The target is an immunoglobulin V-set domain-containing protein from Testudines.

Target sequence: LWRYLRVVTIVLTPPSPVVGGGISLAPQPPPENFLSCSWYRSATVTDPNSLILSYFQYPNPVQTPGPAHTGRETLGPGCALNMAGLMLSDTGNYTVLIPTATNPVRSITVALRVSGKCQPQDPR

Starting minibinder sequence: SDEDANEAYVLYHQYRVYLNLAQHYLREARRARRRYGGGSREYRRAYRLYRKFLRMARETARDLREFLEALQ

Predicted starting complex, target first:
Amino acid sequence: LWRYLRVVTIVLTPPSPVVGGGISLAPQPPPENFLSCSWYRSATVTDPNSLILSYFQYPNPVQTPGPAHTGRETLGPGCALNMAGLMLSDTGNYTVLIPTATNPVRSITVALRVSGKCQPQDPR
Amino acid sequence: SDEDANEAYVLYHQYRVYLNLAQHYLREARRARRRYGGGSREYRRAYRLYRKFLRMARETARDLREFLEALQ
């Protein structure tokens, strides 16, 4: 008998976001019993200026904006990053770090591509 | 490499989270000892959690050191 390692990915809702819209970047499966979430506007967690926000579950839940926070970001259930009023400049890599009390989750990176509302020339 | 730097930073962040929690529960234990006494359930719970997170912090610090040494 054997079991697979749990796989964590980031799901984008909607999968093809547009300027002016919103998006949720959600870890799947949702983490249980996590100690904190930190979201970075970067493919890595090494630049503190890329920190968007941190959430600490203990001792009391607290959310703290980081240097990259623009006021359009919030944390949702399950450590999801919610962004409103999307702009083309929001295109890029986003990374989350989710320490737990028992089994720390590694950093997970996802690419976000924000499209304009108007479509390019009609495809043939 | 960039992947190595990111892994070291992930371990460092995990270490800091565990250390901060250990420090929190140490403060909680000291407060509980003053309020309820050193034999109280409140003190023993807080002290046990302090020891748990301190151990996790130490294990993470060891993992980081071993990772960095393997890069040499």

All structures and binding changes described here are computed predictions, not measurements.

The first step applies N6S to the starting design, and predicted binding is weaker. Asn6, in the binder's first helix, rests against target Thr44 and hydrogen bonds to Ser107 and the backbone of Val45. Serine is also polar, but it may be too short to reach these partners. The variant cannot be placed reliably on the target, so this remains an inference.

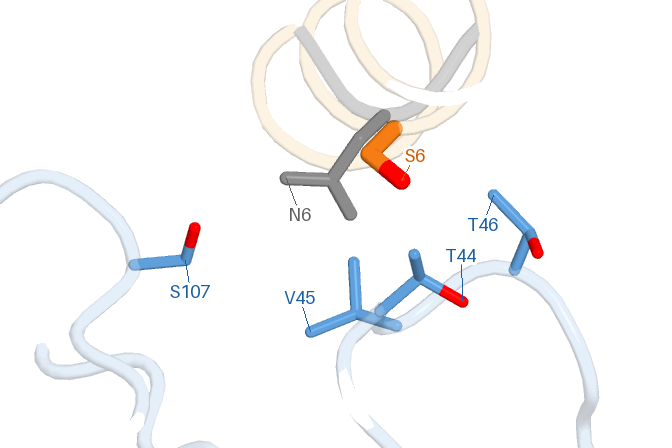
N6S is shown overlaid on the earlier design's pose, with the old side chain in gray, the new one in orange, and target Thr44, Val45, Thr46 and Ser107 in blue. Dashes in these pictures mark polar contacts in a single prediction; the text follows the consensus of the predictions, so the two can differ.

At the same position, N6F is predicted to be harmful. Phenylalanine offers a larger surface than asparagine, but its ring cannot reproduce the amide's hydrogen bond to the backbone of target Val45. No dependable bound arrangement emerges to show whether bulk is also a problem. The starting design remains the current lead.

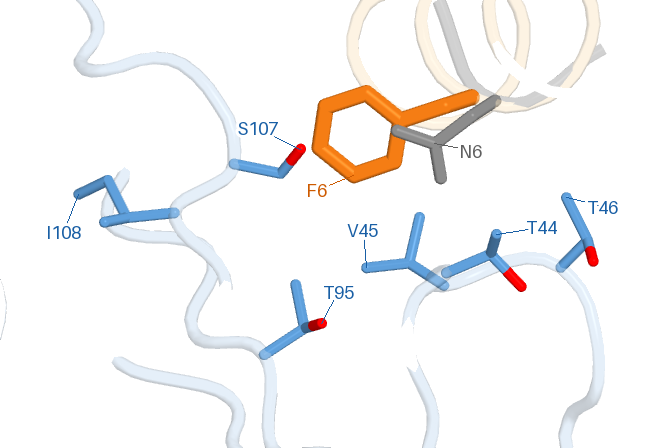
N6F is overlaid on the earlier design's pose beside target Thr44, Val45, Thr95 and Ser107.

Further along the first helix, Y18Q leaves predicted binding about the same. Binder Tyr18 lies against target Leu35 and hydrogen bonds to the backbone of Thr100. Glutamine gives up the ring but might still offer a hydrogen bond from its flexible side chain. Its placement is too uncertain for contacts to explain the result, and tyrosine is retained.

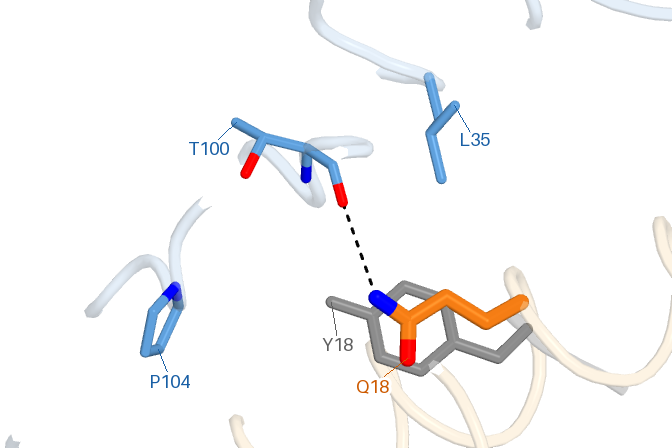
Y18Q is shown with target Leu35, Thr100 and Pro104.

With Q14G, predicted binding is much stronger. Gln14, in the middle of the first helix, leans on target Pro104, whereas glycine only grazes Val105. The gains appear elsewhere: binder Val10 reaches target Arg106, and in the second helix Lys52 and Phe53 meet target Ala101 and Leu35, respectively. Glycine usually costs a helix some stability, but removing the side chain here probably lets the target loop settle closer against both helices. This variant becomes the current lead.

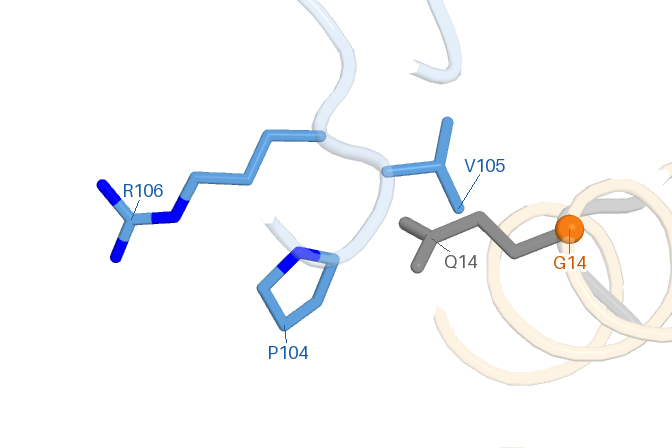
Q14G is shown next to target Pro104, Val105 and Arg106.

In the second helix, the replacement M56F weakens predicted binding and is set aside. Met56 touches target Ala101 and Thr102, while phenylalanine keeps only Ala101. Binder Lys52 and Phe53 also lose touch with target Ala101, and binder His13 exchanges target Pro99 for Val45. These scattered changes suggest that a rigid ring shifts the binder's seating where flexible methionine can adapt to the loop.

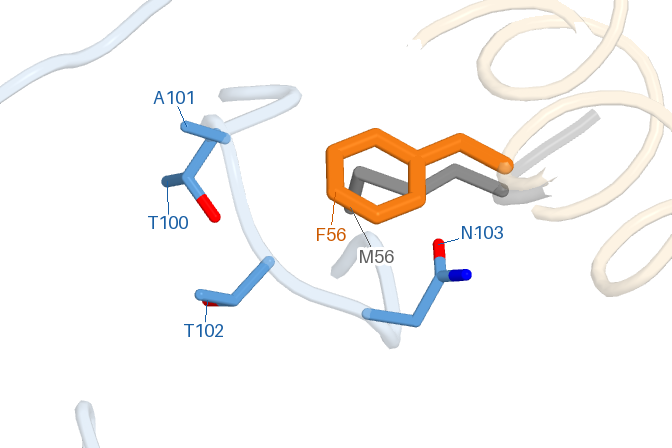
M56F is shown against the target loop from Thr100 to Asn103.

The next step, F53V, is predicted to be very harmful. In the current lead, the ring of Phe53 spans target Leu35 and Ala101, linking the second helix to separate target loops. Valine is hydrophobic too, but is probably too short to bridge that distance. The variant has no trustworthy position on the target, and phenylalanine stays.

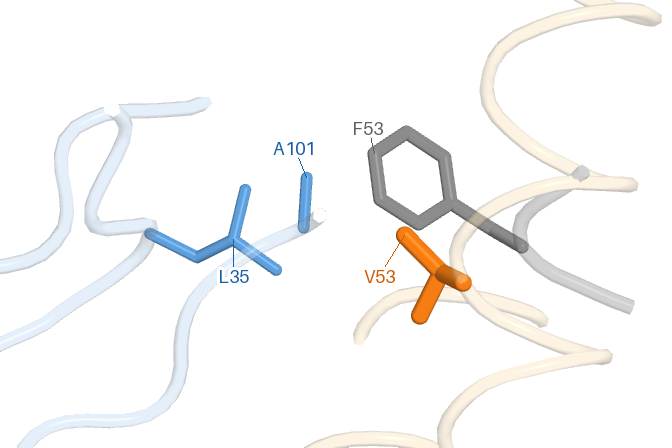
F53V is shown with target Leu35 and Ala101.

Predicted binding becomes stronger with Y9E, in the first helix. Tyr9 contacts only target Thr46 in the current lead, whereas glutamate lies along both Val45 and Thr46. Elsewhere, binder Met56 lets go of target Thr102. No salt bridge appears, so the benefit may come from a slimmer, more flexible side chain fitting this loop and not from the charge itself. Y9E is carried forward with Q14G.

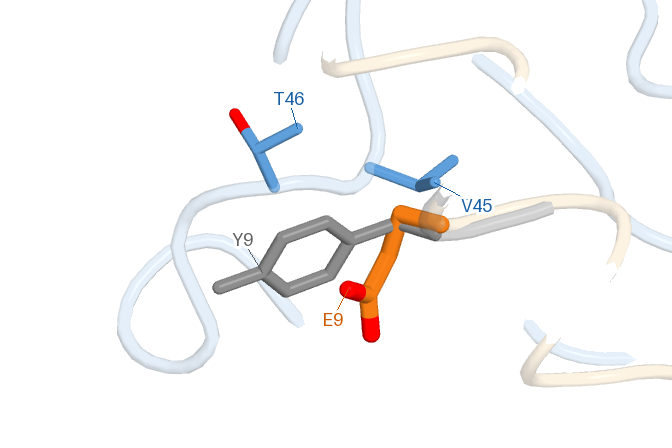
Y9E is shown beside target Val45 and Thr46.

On this background, Y18H makes predicted binding much weaker and is not kept. Binder Tyr18 now hydrogen bonds to the backbones of both target Thr100 and Asn103 while resting on Leu35. Histidine is aromatic and polar, but probably lacks the reach of the tyrosine hydroxyl, although the variant's arrangement is unresolved. Glutamine's neutral result comes from an earlier design without the Asn103 bond, so the position may matter more in the current lead.

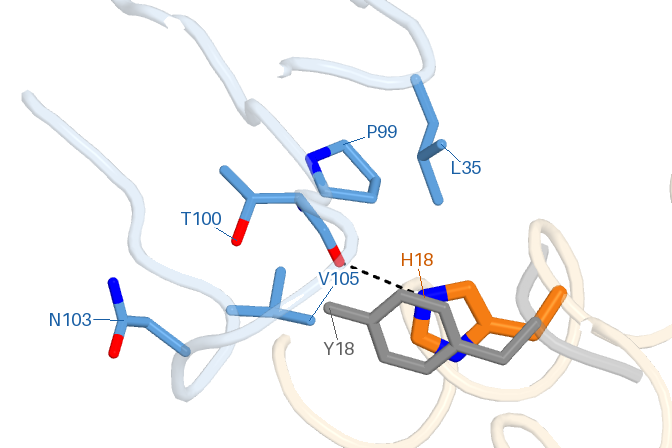
Y18H is shown among target Leu35, Pro99, Thr100, Asn103 and Val105.

The replacement H13R is predicted to be harmless, with no clear benefit. His13, in the first helix, sits against target Leu97 and Pro99, and arginine keeps only the Leu97 contact. The aliphatic part of arginine can plausibly stand in for the ring on this nonpolar patch, while its charge finds no evident partner. The current lead is unchanged.

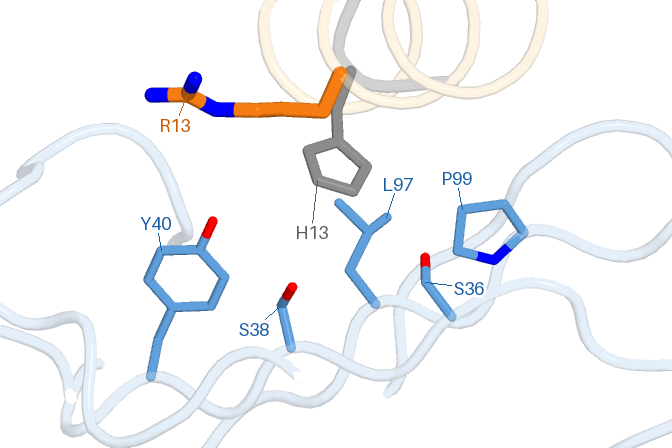
H13R is shown with target Ser36, Ser38, Tyr40, Leu97 and Pro99.

One helical turn away, V10I has little effect on predicted binding. Binder Val10 nestles against target Leu97, Val105 and Arg106. Isoleucine preserves the contacts with Leu97 and Val105 and trades Arg106 for Ser107. Both side chains are branched and hydrophobic, and the extra carbon seems to fit without adding anything useful, so valine remains.

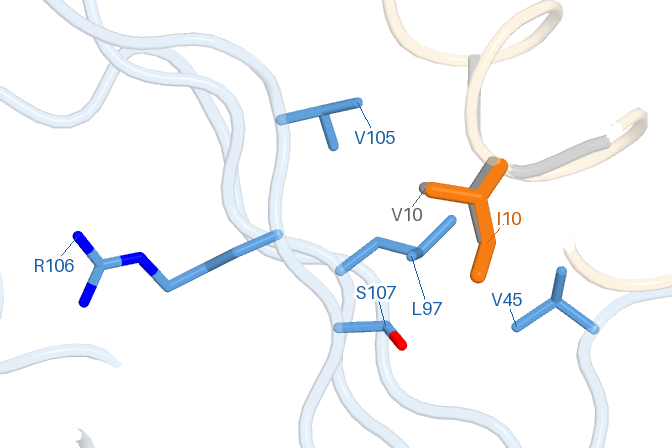
V10I is shown near target Leu97, Val105, Arg106 and Ser107.

Back in the second helix, M56W gives much weaker predicted binding. Met56 at this stage touches only target Ala101, whereas tryptophan touches Trp2, Ala101 and Thr102. The added contacts do not explain the loss. Taken with M56F, the result suggests that a bulky aromatic side chain interferes with the fit against this loop, even when it reaches more of the target. Methionine is retained.

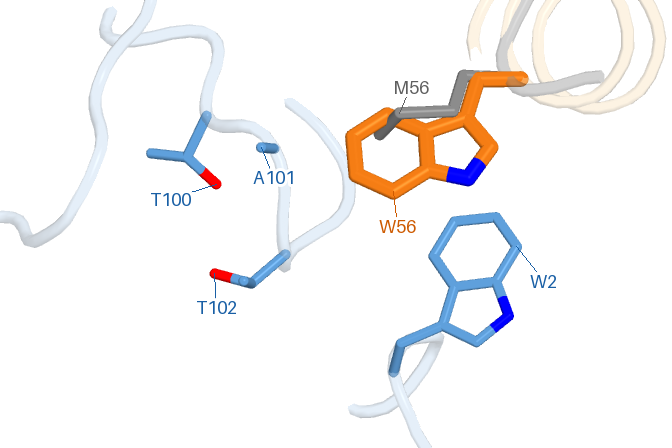
M56W is shown with target Trp2, Thr100, Ala101 and Thr102.

The following step, N6I, is predicted to be strongly harmful. Binder Asn6 still rests on target Thr44 and hydrogen bonds to the backbone of Val45. An isoleucine side chain cannot make that bond, and its branch close to the helix may crowd the target loop. The modelled complex is too uncertain to separate these possibilities, and the replacement is dropped.

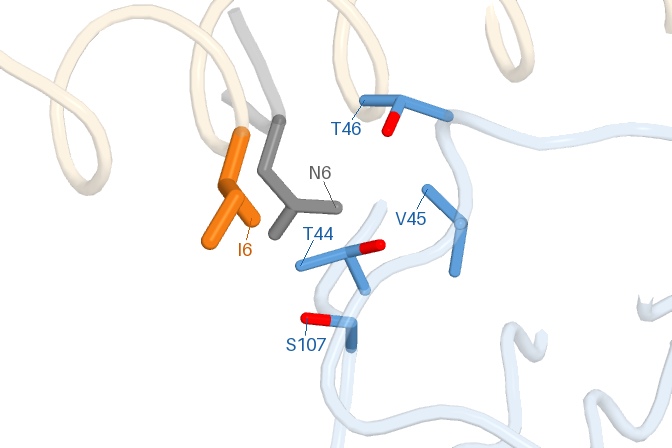
N6I is shown beside target Thr44, Val45, Thr46 and Ser107.

Toward the far end of the first helix, L21V is predicted to be helpful. Valine keeps the contacts that leucine makes with target Leu35 and Tyr58, and its neighbours gain new ones. Binder Val17 meets target Ser36, binder His24 settles against target Tyr58, and binder Tyr25 hydrogen bonds to that same tyrosine. As at position 14, a smaller side chain appears to let the surrounding surfaces approach each other. L21V joins Y9E/Q14G in the current lead.

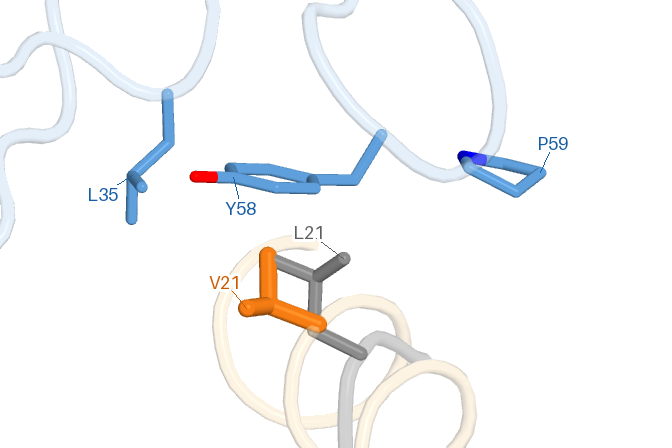
L21V is shown with target Leu35, Tyr58 and Pro59.

Predicted binding is weaker after Y18I, so tyrosine stays. Isoleucine loses the hydrogen bonds from binder Tyr18 to the backbones of target Thr100 and Asn103, and it makes only glancing contact with Leu35. Hydrophobic character alone therefore seems insufficient. Across the replacements at this position, a side chain long enough to bring a polar group to the loop appears to fare best.

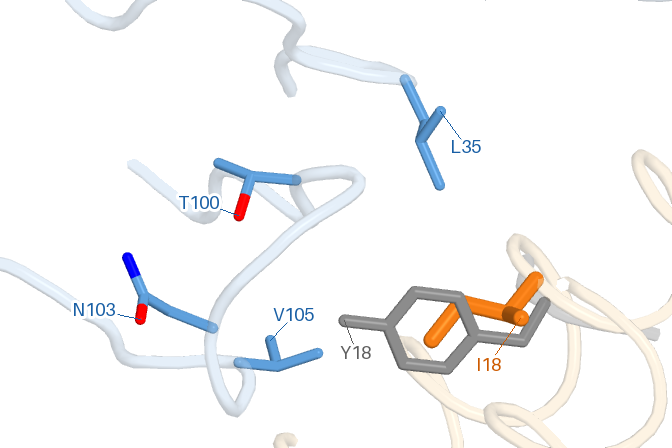
Y18I is shown among target Leu35, Thr100, Asn103 and Val105.

The replacement N6M also weakens predicted binding and is discarded. Methionine lies against target Thr44 and Val45, but the hydrogen bond from binder Asn6 to the Val45 backbone is gone. Packing apparently does not compensate for it. Since serine, phenylalanine and isoleucine are unfavorable as well, the likeliest reading is that this site needs both the polarity and the length of asparagine.

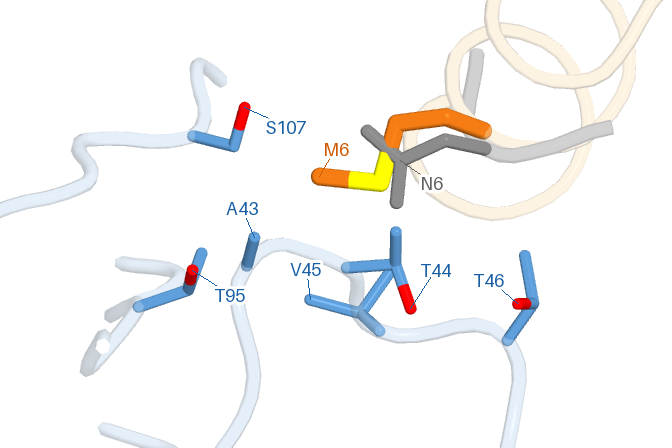
N6M is shown near target Ala43, Thr44, Val45, Thr46 and Ser107.

With D63G, predicted binding is essentially unchanged. Neither aspartate nor glycine at this second-helix position keeps a lasting contact with the target, which fits the neutral outcome. Unlike at position 14, removing the side chain here presumably relieves no crowding at the interface. The current lead keeps Asp63.

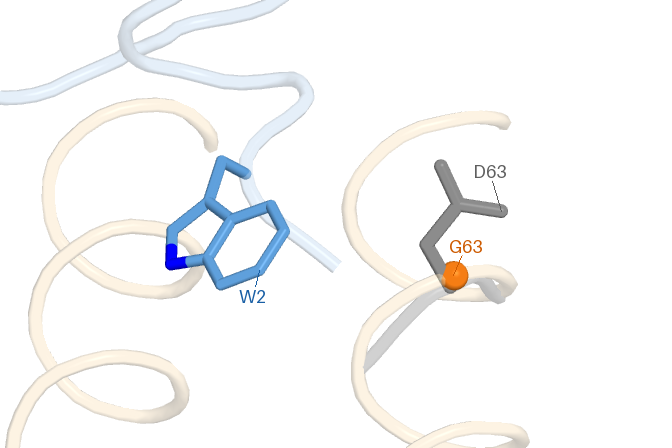
D63G is shown with target Trp2.

Also in the second helix, F53Y is predicted to be harmless. Tyrosine spans target Leu35 and Ala101 just as Phe53 does, and its hydroxyl gains no hydrogen bond to the target. Set beside the large loss with valine, this points to the ring's size and reach as the useful features. Having no clear advantage, the replacement is not adopted.

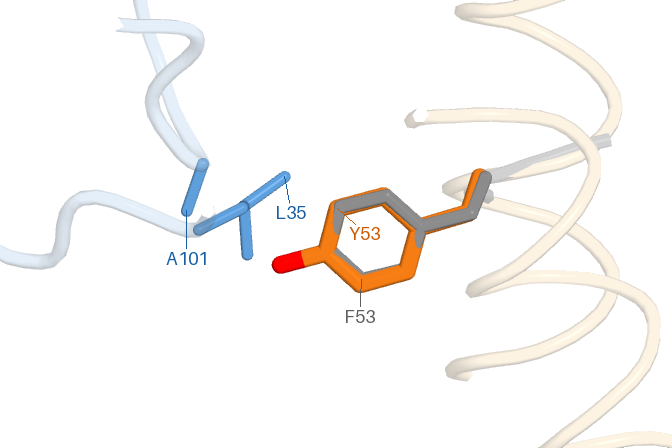
F53Y is shown beside target Leu35 and Ala101.

In the first helix, H13Y leaves predicted binding about where it is. Tyrosine preserves the contacts of His13 with target Leu97 and Pro99, adds packing against Ser38 and Phe56, and hydrogen bonds to Ser36 and Ser38. The contacts do not explain why this brings no gain, although burying polar groups costs them their bonds to water, which can offset new hydrogen bonds. Histidine is retained.

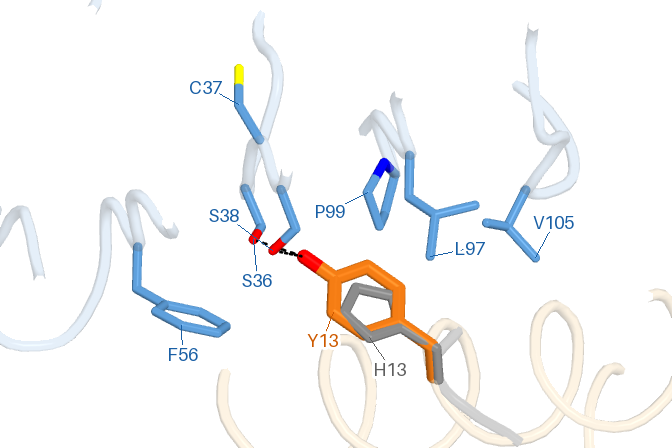
H13Y is shown with target Ser36, Ser38, Phe56, Leu97 and Pro99.

The best design of the series carries Y9E/Q14G/L21V. Its predicted binding is much stronger than that of the starting design, and its interface is modelled with confidence.

Final minibinder sequence: SDEDANEAEVLYHGYRVYLNVAQHYLREARRARRRYGGGSREYRRAYRLYRKFLRMARETARDLREFLEALQ

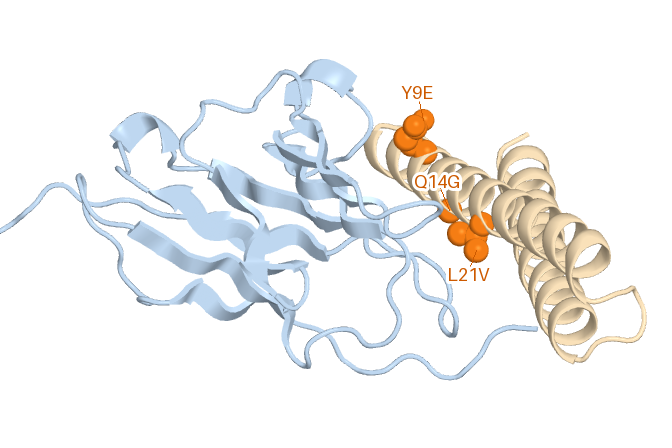
The whole final complex is shown with the target in pale blue, the binder in pale orange, and the side chains that differ from the start as orange spheres.

Against this target, the predictions favor a binder whose first helix combines a hydrophobic middle with precisely placed hydrogen bonds. Binder Asn6 bonds to the backbone of target Val45, and binder Tyr18 to the backbones of target Thr100 and Asn103. Between them, binder Val10, His13 and Val17 cover the nonpolar surface formed by target Leu35, Leu97, Pro99 and Val105. This stretch has some latitude, as position 10 accepts isoleucine and position 13 accepts arginine or tyrosine. At position 9, glutamate is preferred to tyrosine beside target Val45 and Thr46.

The predictions also favor leaving room, with glycine at binder position 14 facing the target loop around Val105, and valine at position 21, where neighbouring His24 and Tyr25 can then engage target Tyr58. The second helix does best with phenylalanine or tyrosine at position 53, bridging target Leu35 and Ala101, and with flexible methionine at position 56. The choices predicted to be harmful are serine or a hydrophobic residue at position 6, histidine or isoleucine at 18, valine at 53, and a large aromatic ring at 56. Overall, the modelled gains follow how well the whole surface fits more closely than how much of the target any one side chain touches.